Redesigning one face of a three-helix minibinder against a gamma-glutamylcyclotransferase family protein

The target was a gamma-glutamylcyclotransferase family protein from Verrucomicrobiota, and the sequence shown may be only one domain of it. Every structure and every outcome described here was predicted by computation; nothing was measured in a laboratory, and whether any of these designs really binds is unknown.

Target sequence: MNTGKLLFVYGTLKRACSNHHYLSNQEFVGAARTTPGFCLYALDGFPGMVAMPDEREGVVGEIWSVDAAALVRLDGLEGLTEGMYRREIVPLLAPYANRGIEGYLYARSIQGRHEVGSTWNE

Starting binder, 70 residues: MTVEERAEAVVARLEREARAAIPKLSDEEEKARLRHLFSRKVHKALHKNGVPLPAGEPYVARFVAFLKAQ

Predicted starting complex, target first:
């Protein structure tokens, strides 16, 4: 049984997406959506989720239970020590509301980037 | 080639590319963005070249340290 940390993923880590192998041997929990106030921007071939107070759809993604070793590799991929993404609690719609589930928020400027809305597809 | 030889070749190539590209930039935000892009490139290249995640970890760490010096 995987007793790891619950993580909301919305981009290249999702099933059928280019970095999904980072979740090999981890446990899929379910499909999820953030509350309103978040959207995705297209970066350099991958998405970034940002807070956007006027946004009404939220962001579509998946919940995975990940072990400590996987989380270290995921934080590395997302460049946490370089300040590219932050890992923070993300408010999610039921049934995942108020469960303290974290996700990756893009920490740099989105100026000049394209909004891609609620769902990242590859 | 062995897994280690493939990983070495990937990282050495990306080190040359990063050394050629990152110092040309003067804006720190652009440099940070390009370092992150290279960091994601090494993950993709190791995977594409059949390097399993555990075997690739030391090479990623080496490359991230290299990027900080650029």
């Amino acid at each position: 049984m995987n007793t790891g940390k619950l993580l909301f993923v919305y981009g290249t880590l999702k099933r059928a997406c280019s970095n999904h192998h980072y979740l090999s041997n981890q446990e899929f929990v379910g499909a999820a959506r953030t509350t309103p106030g978040f959207c995705l921007y297209a970066l350099d071939g991958f998405p970034g989720m940002v807070a956007m107070p006027d946004e009404r759809e939220g962001v579509v993604g998946e919940i995975w239970s990940v072990d400590a070793a996987a989380l270290v590799r995921l934080d590395g991929l997302e460049g946490l020590t370089e300040g590219m993404y932050r890992r923070e609690i993300v408010p999610l719609l039921a049934p995942y509301a108020n469960r303290g589930i974290e996700g990756y928020l893009y920490a740099r400027s989105i100026q000049g980037r394209h909004e891609v809305g609620s769902t990242w597809n590859e | 080639m062995t897994v280690e030889e493939r990983a070495e070749a990937v990282v050495a190539r990306l080190e040359r590319e990063a050394r050629a590209a990152i110092p040309k930039l003067s804006d720190e935000e652009e440099k940070a963005r390009l370092r992150h892009l290279f960091s994601r490139k090494v993950h993709k290249a190791l995977h594409k070249n059949g390097v399993p995640l555990p075997a690739g970890e030391p090479y990623v760490a080496r490359f991230v340290a290299f990027l900080k010096a650029q």

The starting design met the target through its second and third helices. Near the beginning of helix 2, the binder's Glu29 formed a salt bridge with the target's Arg108. Next came Arg33, paired with the target's Asp44 but also close to another positive charge, the target's Arg113. His36 lay against the target's Phe46, Met84 and Tyr85. Arg40 was the busiest residue: it hydrogen-bonded to the target's Thr12 and to the backbone of Leu77, formed a salt bridge with Glu78, and rested its length along Phe46 and Leu77. Further down the helix, His43 met the target's Tyr22 and Leu77, and His47 met His21.

Helix 3 added Leu53, which sat among the target's His21, Tyr22 and Arg73, and Glu57, which paired with that same Arg73. The site was therefore a mixture: a greasy, aromatic patch in the middle, with charged residues around it. Mutations were tried one after another, each on the best design so far, which I will call the parent sequence. It is worth guessing each result before reading on.

The first variant had asparagine in place of Val64, on helix 3. In the parent sequence this valine made only marginal contact with the target's Glu82. The modelled interface deteriorated badly, and the parent sequence stayed as it was. The prediction no longer settled on a reliable placement for the binder, so there were no new contacts to read. The valine's slight contact does not explain so large a loss.

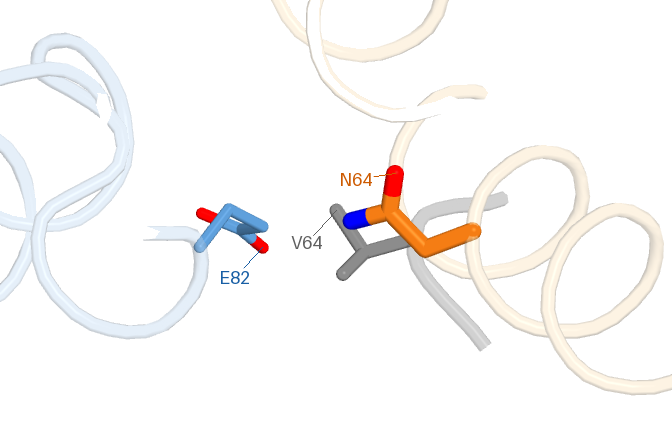
Close-up of asparagine in place of Val64, with the old side chain in gray, the new one in orange and the target's Glu82 in blue. The close-ups each come from a single predicted structure, whose polar contacts are dashed; the text follows the consensus of the predictions, so the two can differ.

The next variant carried glutamine in place of Arg33, on helix 2. The arginine had a salt bridge with the target's Asp44, but stood near the like charge of the target's Arg113. This time the modelled interface improved, and glutamine was carried forward. Gln33 gave up the salt bridge and hydrogen-bonded instead to the target's Tyr106 and Arg113, and to the backbone of Ser109. A likely reason is that a neutral, polar side chain could sit beside Arg113 without repelling it.

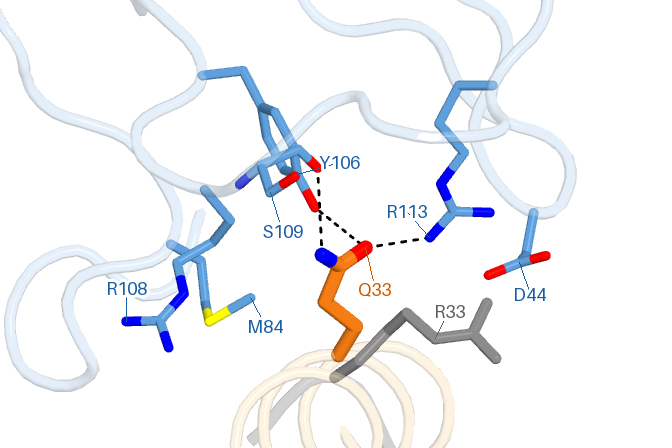
Close-up of glutamine in place of Arg33, with the target's Asp44, Met84, Tyr106, Arg108, Ser109 and Arg113.

One turn along helix 2, phenylalanine was placed in place of His36. In the new parent sequence the histidine touched the target's Phe46, Glu78 and Met84. With this mutation the modelled interface improved again, and Phe36 joined Gln33 in the parent sequence. The phenylalanine kept all of those neighbors and also reached the target's Tyr85. The probable gain was a more hydrophobic ring against a largely hydrophobic, aromatic patch.

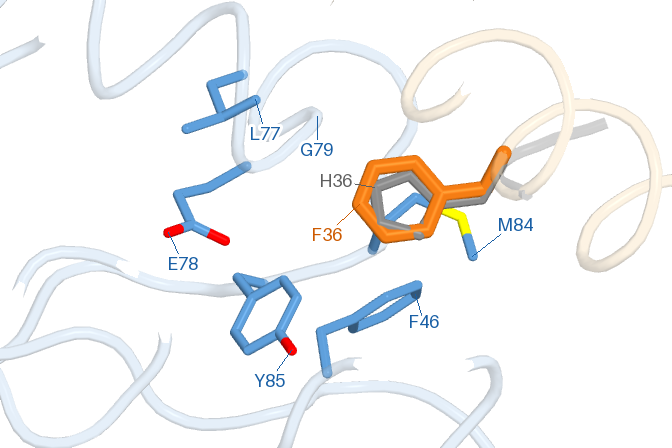
Close-up of phenylalanine in place of His36, with the target's Phe46, Leu77, Glu78, Gly79, Met84 and Tyr85.

Tyrosine in place of Phe36 came next, which amounts to adding one hydroxyl group to the ring that lay against Phe46, Glu78, Met84 and Tyr85 of the target. The modelled interface was essentially unchanged, and phenylalanine was kept. Tyr36 held the same neighbors and added a hydrogen bond to the backbone of the target's Leu77. That extra bond brought no predicted benefit, perhaps because the ring itself was doing most of the work.

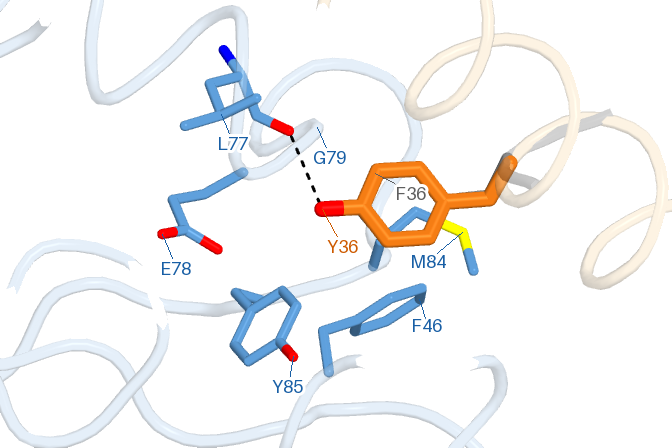
Close-up of tyrosine in place of Phe36, with the target's Phe46, Leu77, Glu78, Gly79, Met84 and Tyr85.

The neighboring position was then changed, with arginine in place of Leu37. The leucine rested against the target's Asp44, the acid that had lost its salt bridge when Arg33 was replaced. The modelled interface held about level, so leucine stayed. Arg37 did form a salt bridge with Asp44, as opposite charges would suggest, but the contacts do not show why this brought no overall gain.

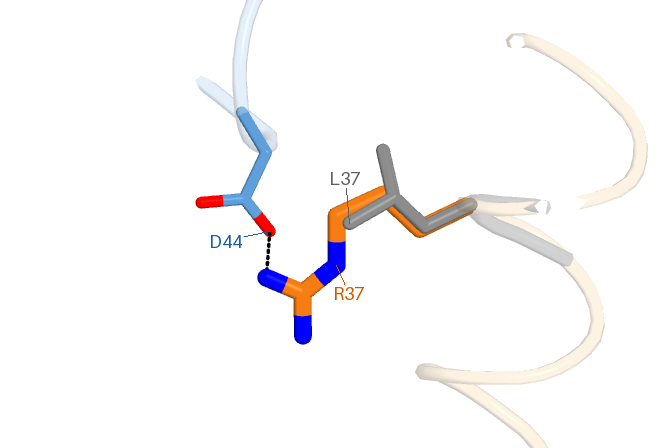
Close-up of arginine in place of Leu37, with the target's Asp44.

Back at the aromatic position, a variant had tryptophan in place of Phe36, a larger ring system facing the same Phe46, Glu78, Met84 and Tyr85 of the target. Here the modelled interface deteriorated severely, and the mutation was dropped. The prediction gave no dependable arrangement of the two chains. Since tyrosine had been tolerated, the added bulk of tryptophan is the likeliest problem.

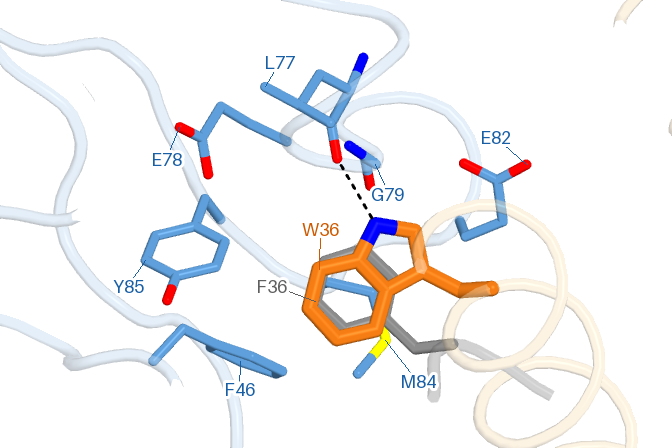
Close-up of tryptophan in place of Phe36, with the target's Phe46, Leu77, Glu78, Gly79, Glu82, Met84 and Tyr85.

Another variant put glutamate in place of Arg40. The arginine hydrogen-bonded to the target's Thr12, lay along Phe46 and Leu77, and paired with Glu78. Far from holding steady, the modelled interface deteriorated sharply, and Arg40 remained. Once more no trustworthy pose emerged. The mutation swapped a positive charge for a negative one next to the target's Glu78, so repulsion is a reasonable inference.

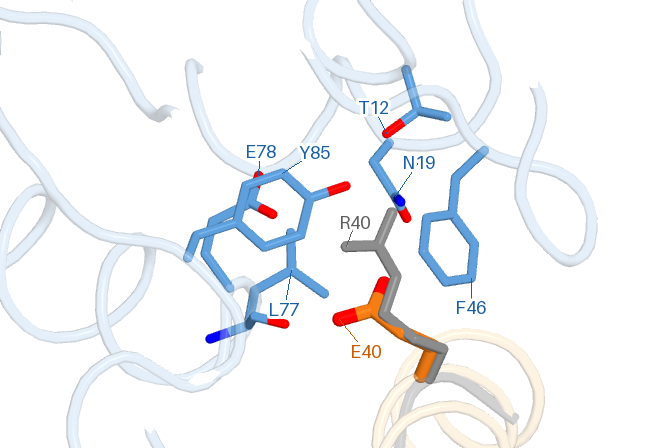
Close-up of glutamate in place of Arg40, laid onto the earlier design's pose, with the target's Thr12, Asn19, Phe46, Leu77, Glu78 and Tyr85.

On helix 3, isoleucine was tried in place of Leu53, the residue nestled among the target's His21, Tyr22 and Arg73. There was no real change in the modelled interface, and the leucine was retained. Ile53 touched the same three residues. The two side chains are equal in size and similarly greasy, which probably accounts for the even result.

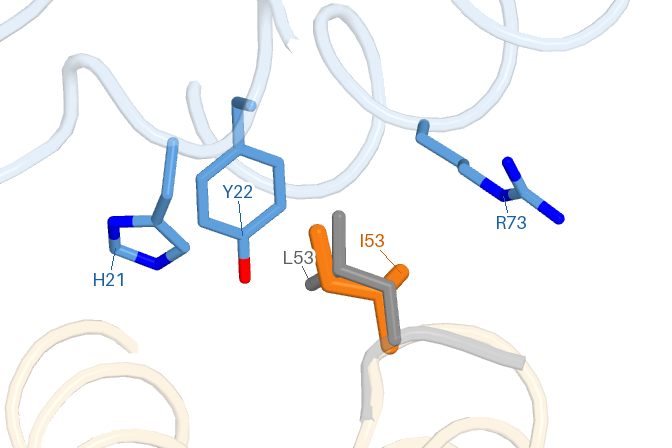
Close-up of isoleucine in place of Leu53, with the target's His21, Tyr22 and Arg73.

At the start of helix 2, one variant had arginine in place of Glu29, whose partner was the target's Arg108. The modelled interface became far worse, and the glutamate was kept. Arg29 found no lasting contact with the target, and nearby Gln33 lost its hydrogen bond to the target's Arg113. Replacing an attraction to Arg108 with a repulsion is the simplest explanation.

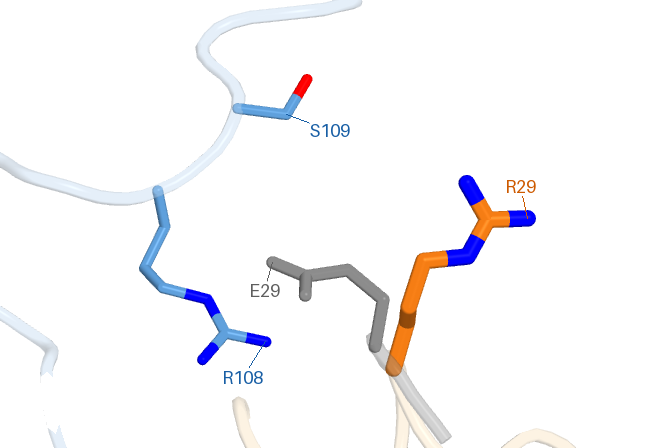
Close-up of arginine in place of Glu29, with the target's Arg108 and Ser109.

Leu53 was then changed again, now to aspartate. The leucine's contacts were still the target's His21, Tyr22 and Arg73. The modelled interface deteriorated, plainly though less drastically than in the worst cases, and Leu53 stayed. Asp53 touched only Tyr22. A small, charged side chain probably offered too little greasy surface to fill the leucine's place, even with the positive Arg73 nearby.

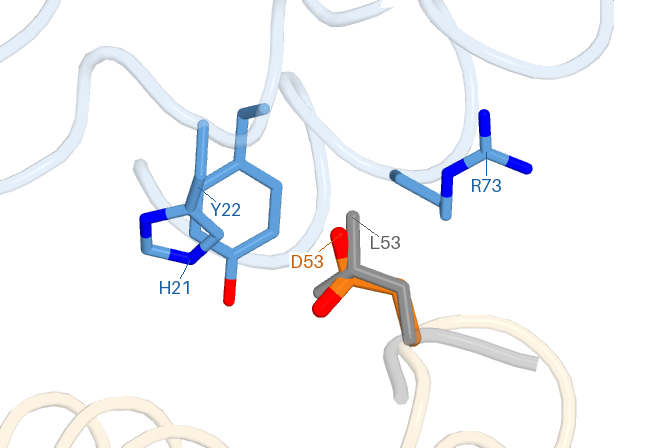
Close-up of aspartate in place of Leu53, with the target's His21, Tyr22 and Arg73.

Valine in place of Arg40 was a different kind of test at that position, removing the charge without reversing it. At stake were the contacts with the target's Thr12, Phe46, Leu77 and Glu78. The modelled interface deteriorated heavily, and the arginine was kept. Val40 still met Phe46 but none of the others, and Gln33 lost its hydrogen bond to the target's Tyr106. A short, greasy side chain could not replace the arginine's reach and charge.

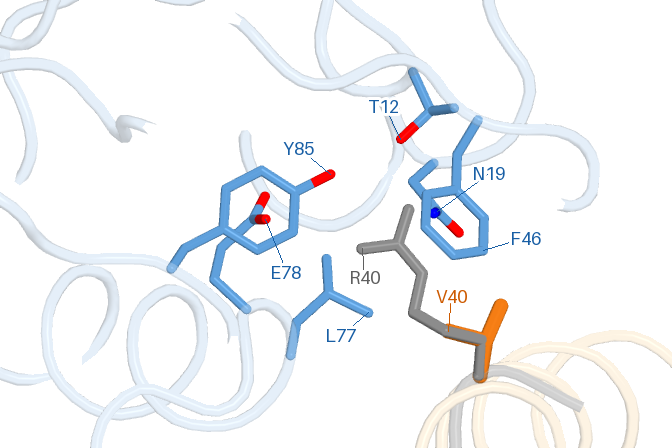
Close-up of valine in place of Arg40, with the target's Thr12, Asn19, Phe46, Leu77, Glu78 and Tyr85.

The next variant had lysine in place of Leu37, which still rested against the target's Asp44. The modelled interface improved, and Lys37 entered the parent sequence alongside Gln33 and Phe36. Lys37 stayed against Asp44, though without a recorded salt bridge, and Gln33 gained a hydrogen bond to the backbone of the target's Ser109. A positive charge near an acid is sensible, but arginine offered that too and gained nothing, so the contacts leave lysine's advantage unexplained.

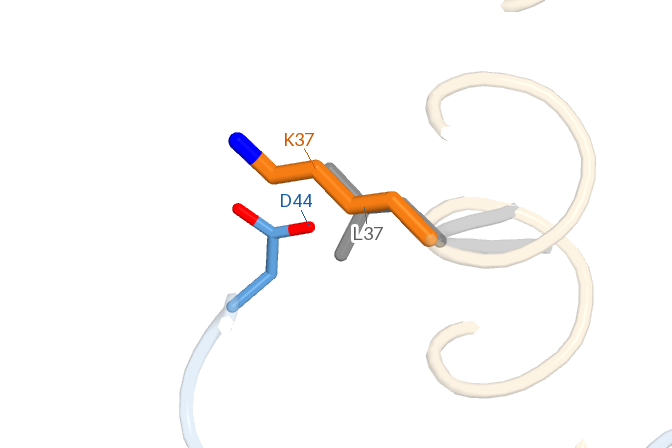
Close-up of lysine in place of Leu37, with the target's Asp44.

On helix 3, asparagine was introduced in place of Glu57, which held a salt bridge with the target's Arg73. The modelled interface deteriorated greatly, and the glutamate remained. Asn57 made no stable contact. Leu53 came away from the target's His21 and Arg73, and the binder's Lys68 lost a salt bridge with Glu82, while Phe36 picked up Gly79. Losing the negative charge opposite Arg73 probably started the trouble, though the wider shifts cannot be separated from it.

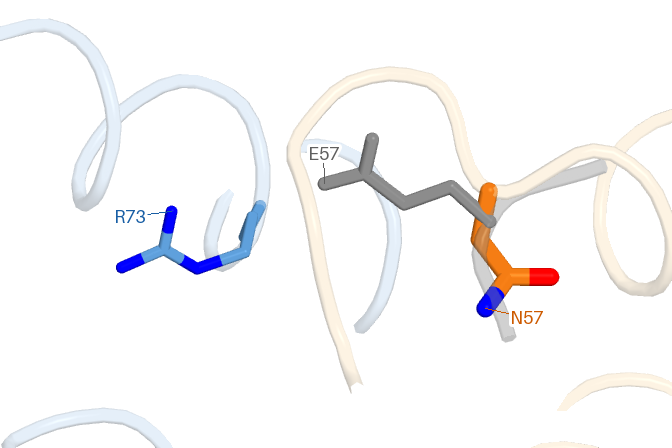
Close-up of asparagine in place of Glu57, with the target's Arg73.

Serine in place of Glu29 returned to the salt bridge with the target's Arg108, this time with a small, neutral side chain. The modelled interface was much worse for it, and Glu29 was retained. Ser29 only grazed Arg108, Gln33 lost its bond to the backbone of Ser109, and Lys68 lost its partner Glu82. Serine is polar, but it is short and has no charge to offer an arginine.

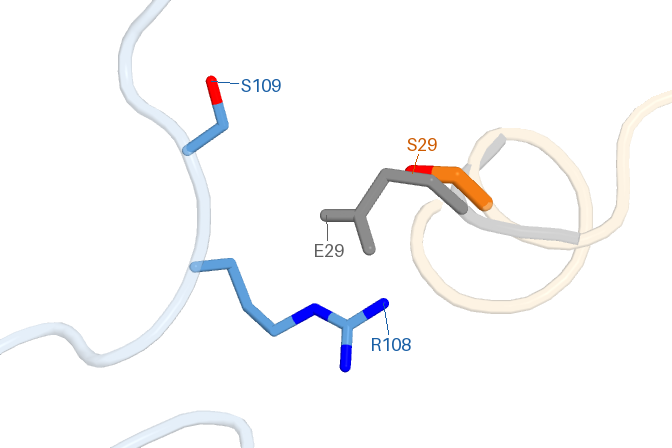
Close-up of serine in place of Glu29, with the target's Arg108 and Ser109.

Leucine in place of Phe36 asked whether any greasy side chain would serve against the target's Phe46, Glu78, Met84 and Tyr85. The modelled interface deteriorated strongly, and the phenylalanine was kept. Leu36 still met Phe46 and Met84 but lost Glu78 and Tyr85. Arg40 exchanged its hydrogen bond with Thr12 for one with the backbone of Leu77, and Val64 moved against Glu82. The likely shortfall was the missing aromatic ring.

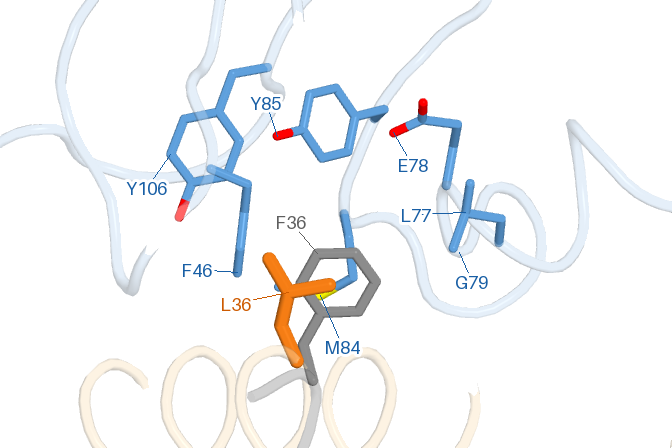
Close-up of leucine in place of Phe36, with the target's Phe46, Leu77, Glu78, Gly79, Met84, Tyr85 and Tyr106.

Tyrosine in place of Phe36 then came up a second time, now with Lys37 beside it in the parent sequence. The phenylalanine's neighbors were the same as before: Phe46, Glu78, Met84 and Tyr85 of the target. Again the modelled interface stayed about where it was, and phenylalanine was kept. Tyr36 repeated its earlier contacts, including the hydrogen bond to the backbone of Leu77. The ring, common to both residues, seems to be what mattered.

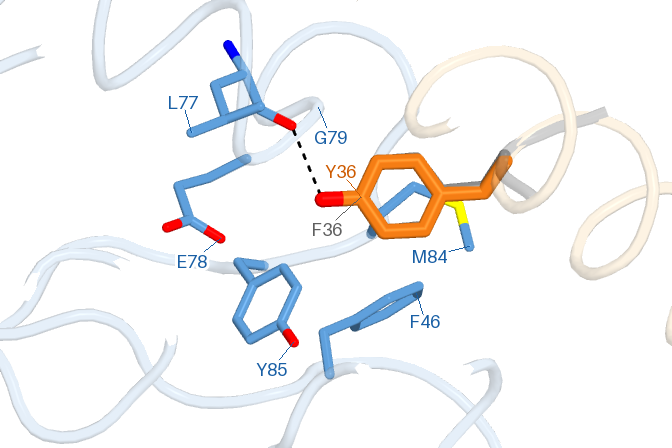
Close-up of tyrosine in place of Phe36, in the parent sequence carrying Lys37, with the target's Phe46, Leu77, Glu78, Gly79, Met84 and Tyr85.

Alanine in place of Arg40 cut that side chain back almost entirely, away from the target's Thr12, Phe46, Leu77 and Glu78. The modelled interface deteriorated, clearly but by less than with glutamate or valine, and Arg40 stayed. Ala40 kept only a contact with Phe46. Losing the charge and the length fits the decline, although the contacts do not show why alanine fared better than valine.

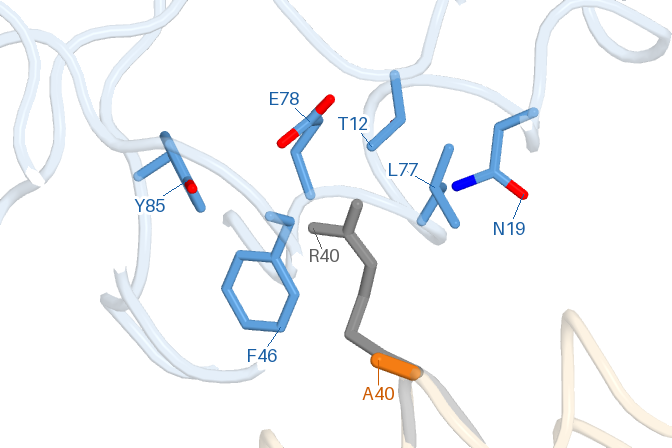
Close-up of alanine in place of Arg40, with the target's Thr12, Asn19, Phe46, Leu77, Glu78 and Tyr85.

Valine in place of Glu29 set a greasy side chain opposite the target's Arg108, where the salt bridge had been. The result was a steep deterioration in the modelled interface, and the glutamate was kept. Val29 made no firm contact. Gln33 lost its hydrogen bonds to Tyr106, Arg113 and the backbone of Ser109, while Phe36 gained Gly79. An uncharged side chain had nothing with which to answer Arg108.

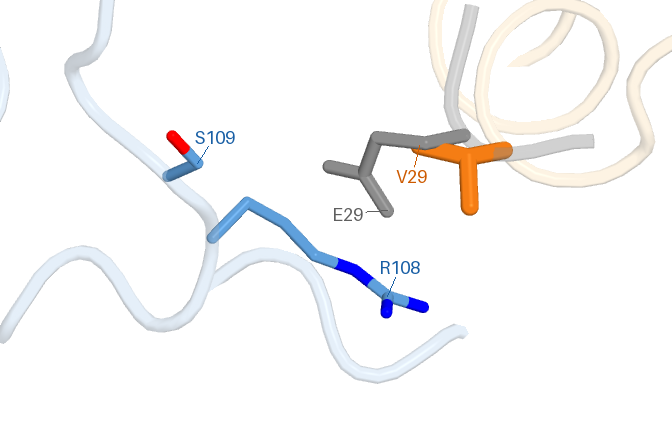
Close-up of valine in place of Glu29, with the target's Arg108 and Ser109.

Methionine in place of Glu29 kept much of the glutamate's length but none of its charge, again facing the target's Arg108. The modelled interface deteriorated just as seriously, and Glu29 was retained. Met29 brushed Arg108 only lightly, and Gln33 lost the same set of hydrogen bonds as in the valine variant. Length alone, it appears, could not stand in for the negative charge.

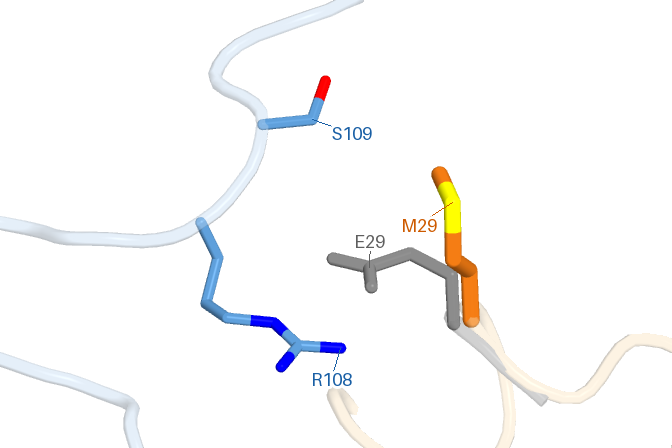
Close-up of methionine in place of Glu29, with the target's Arg108 and Ser109.

That left the parent sequence with glutamine at 33, phenylalanine at 36 and lysine at 37 as the best design overall, and its modelled interface was far better than that of the starting design.

Final binder: MTVEERAEAVVARLEREARAAIPKLSDEEEKAQLRFKFSRKVHKALHKNGVPLPAGEPYVARFVAFLKAQ

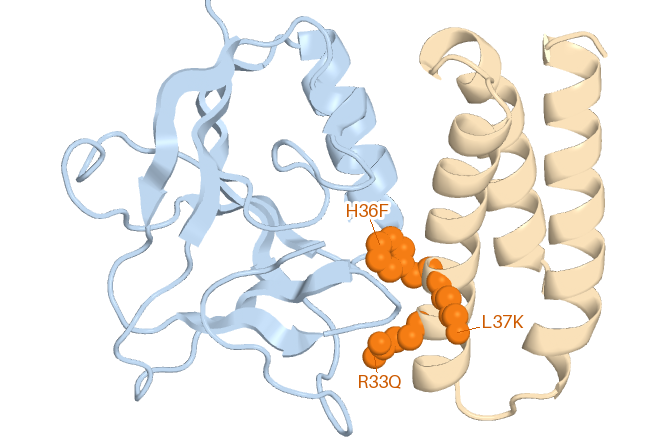
The whole final complex, with the target in pale blue, the binder in pale orange, and the side chains that differ from the start as orange spheres.

So what does this target want from a binder? The predictions favored charges that answer the target's own. At position 29 they favored glutamate, facing the target's Arg108; arginine, serine, valine and methionine all did far worse. At 57 they again favored glutamate, facing Arg73, though only asparagine was tried instead. At 40 they favored arginine, long enough to lie along Phe46 and Leu77 and positive enough to pair with Glu78; glutamate, valine and alanine all lost ground.

At 33, close to the target's Arg113, neutral and polar glutamine was preferred to arginine. In the center, position 36 called for a single aromatic ring: phenylalanine and tyrosine were equivalent, histidine was weaker, and leucine and tryptophan were much worse. Position 53 accepted leucine or isoleucine but not aspartate.

Two lessons carry more doubt. Lysine was favored at 37, near Asp44, yet arginine there was no better than leucine, so charge alone is not the rule. Val64 should probably be left alone, at least not exchanged for asparagine, for reasons the contacts do not reveal. His43, His47 and Lys68 also touched the target in the final model, but they were never varied, so their importance remains open.

For a new binder to this site, then, the predictions favor an aromatic ring of moderate size at the center, acids facing Arg108 and Arg73, and a long positive side chain reaching Glu78. They advise against placing like charges together, and against trading a salt bridge for a side chain that is merely greasy or small.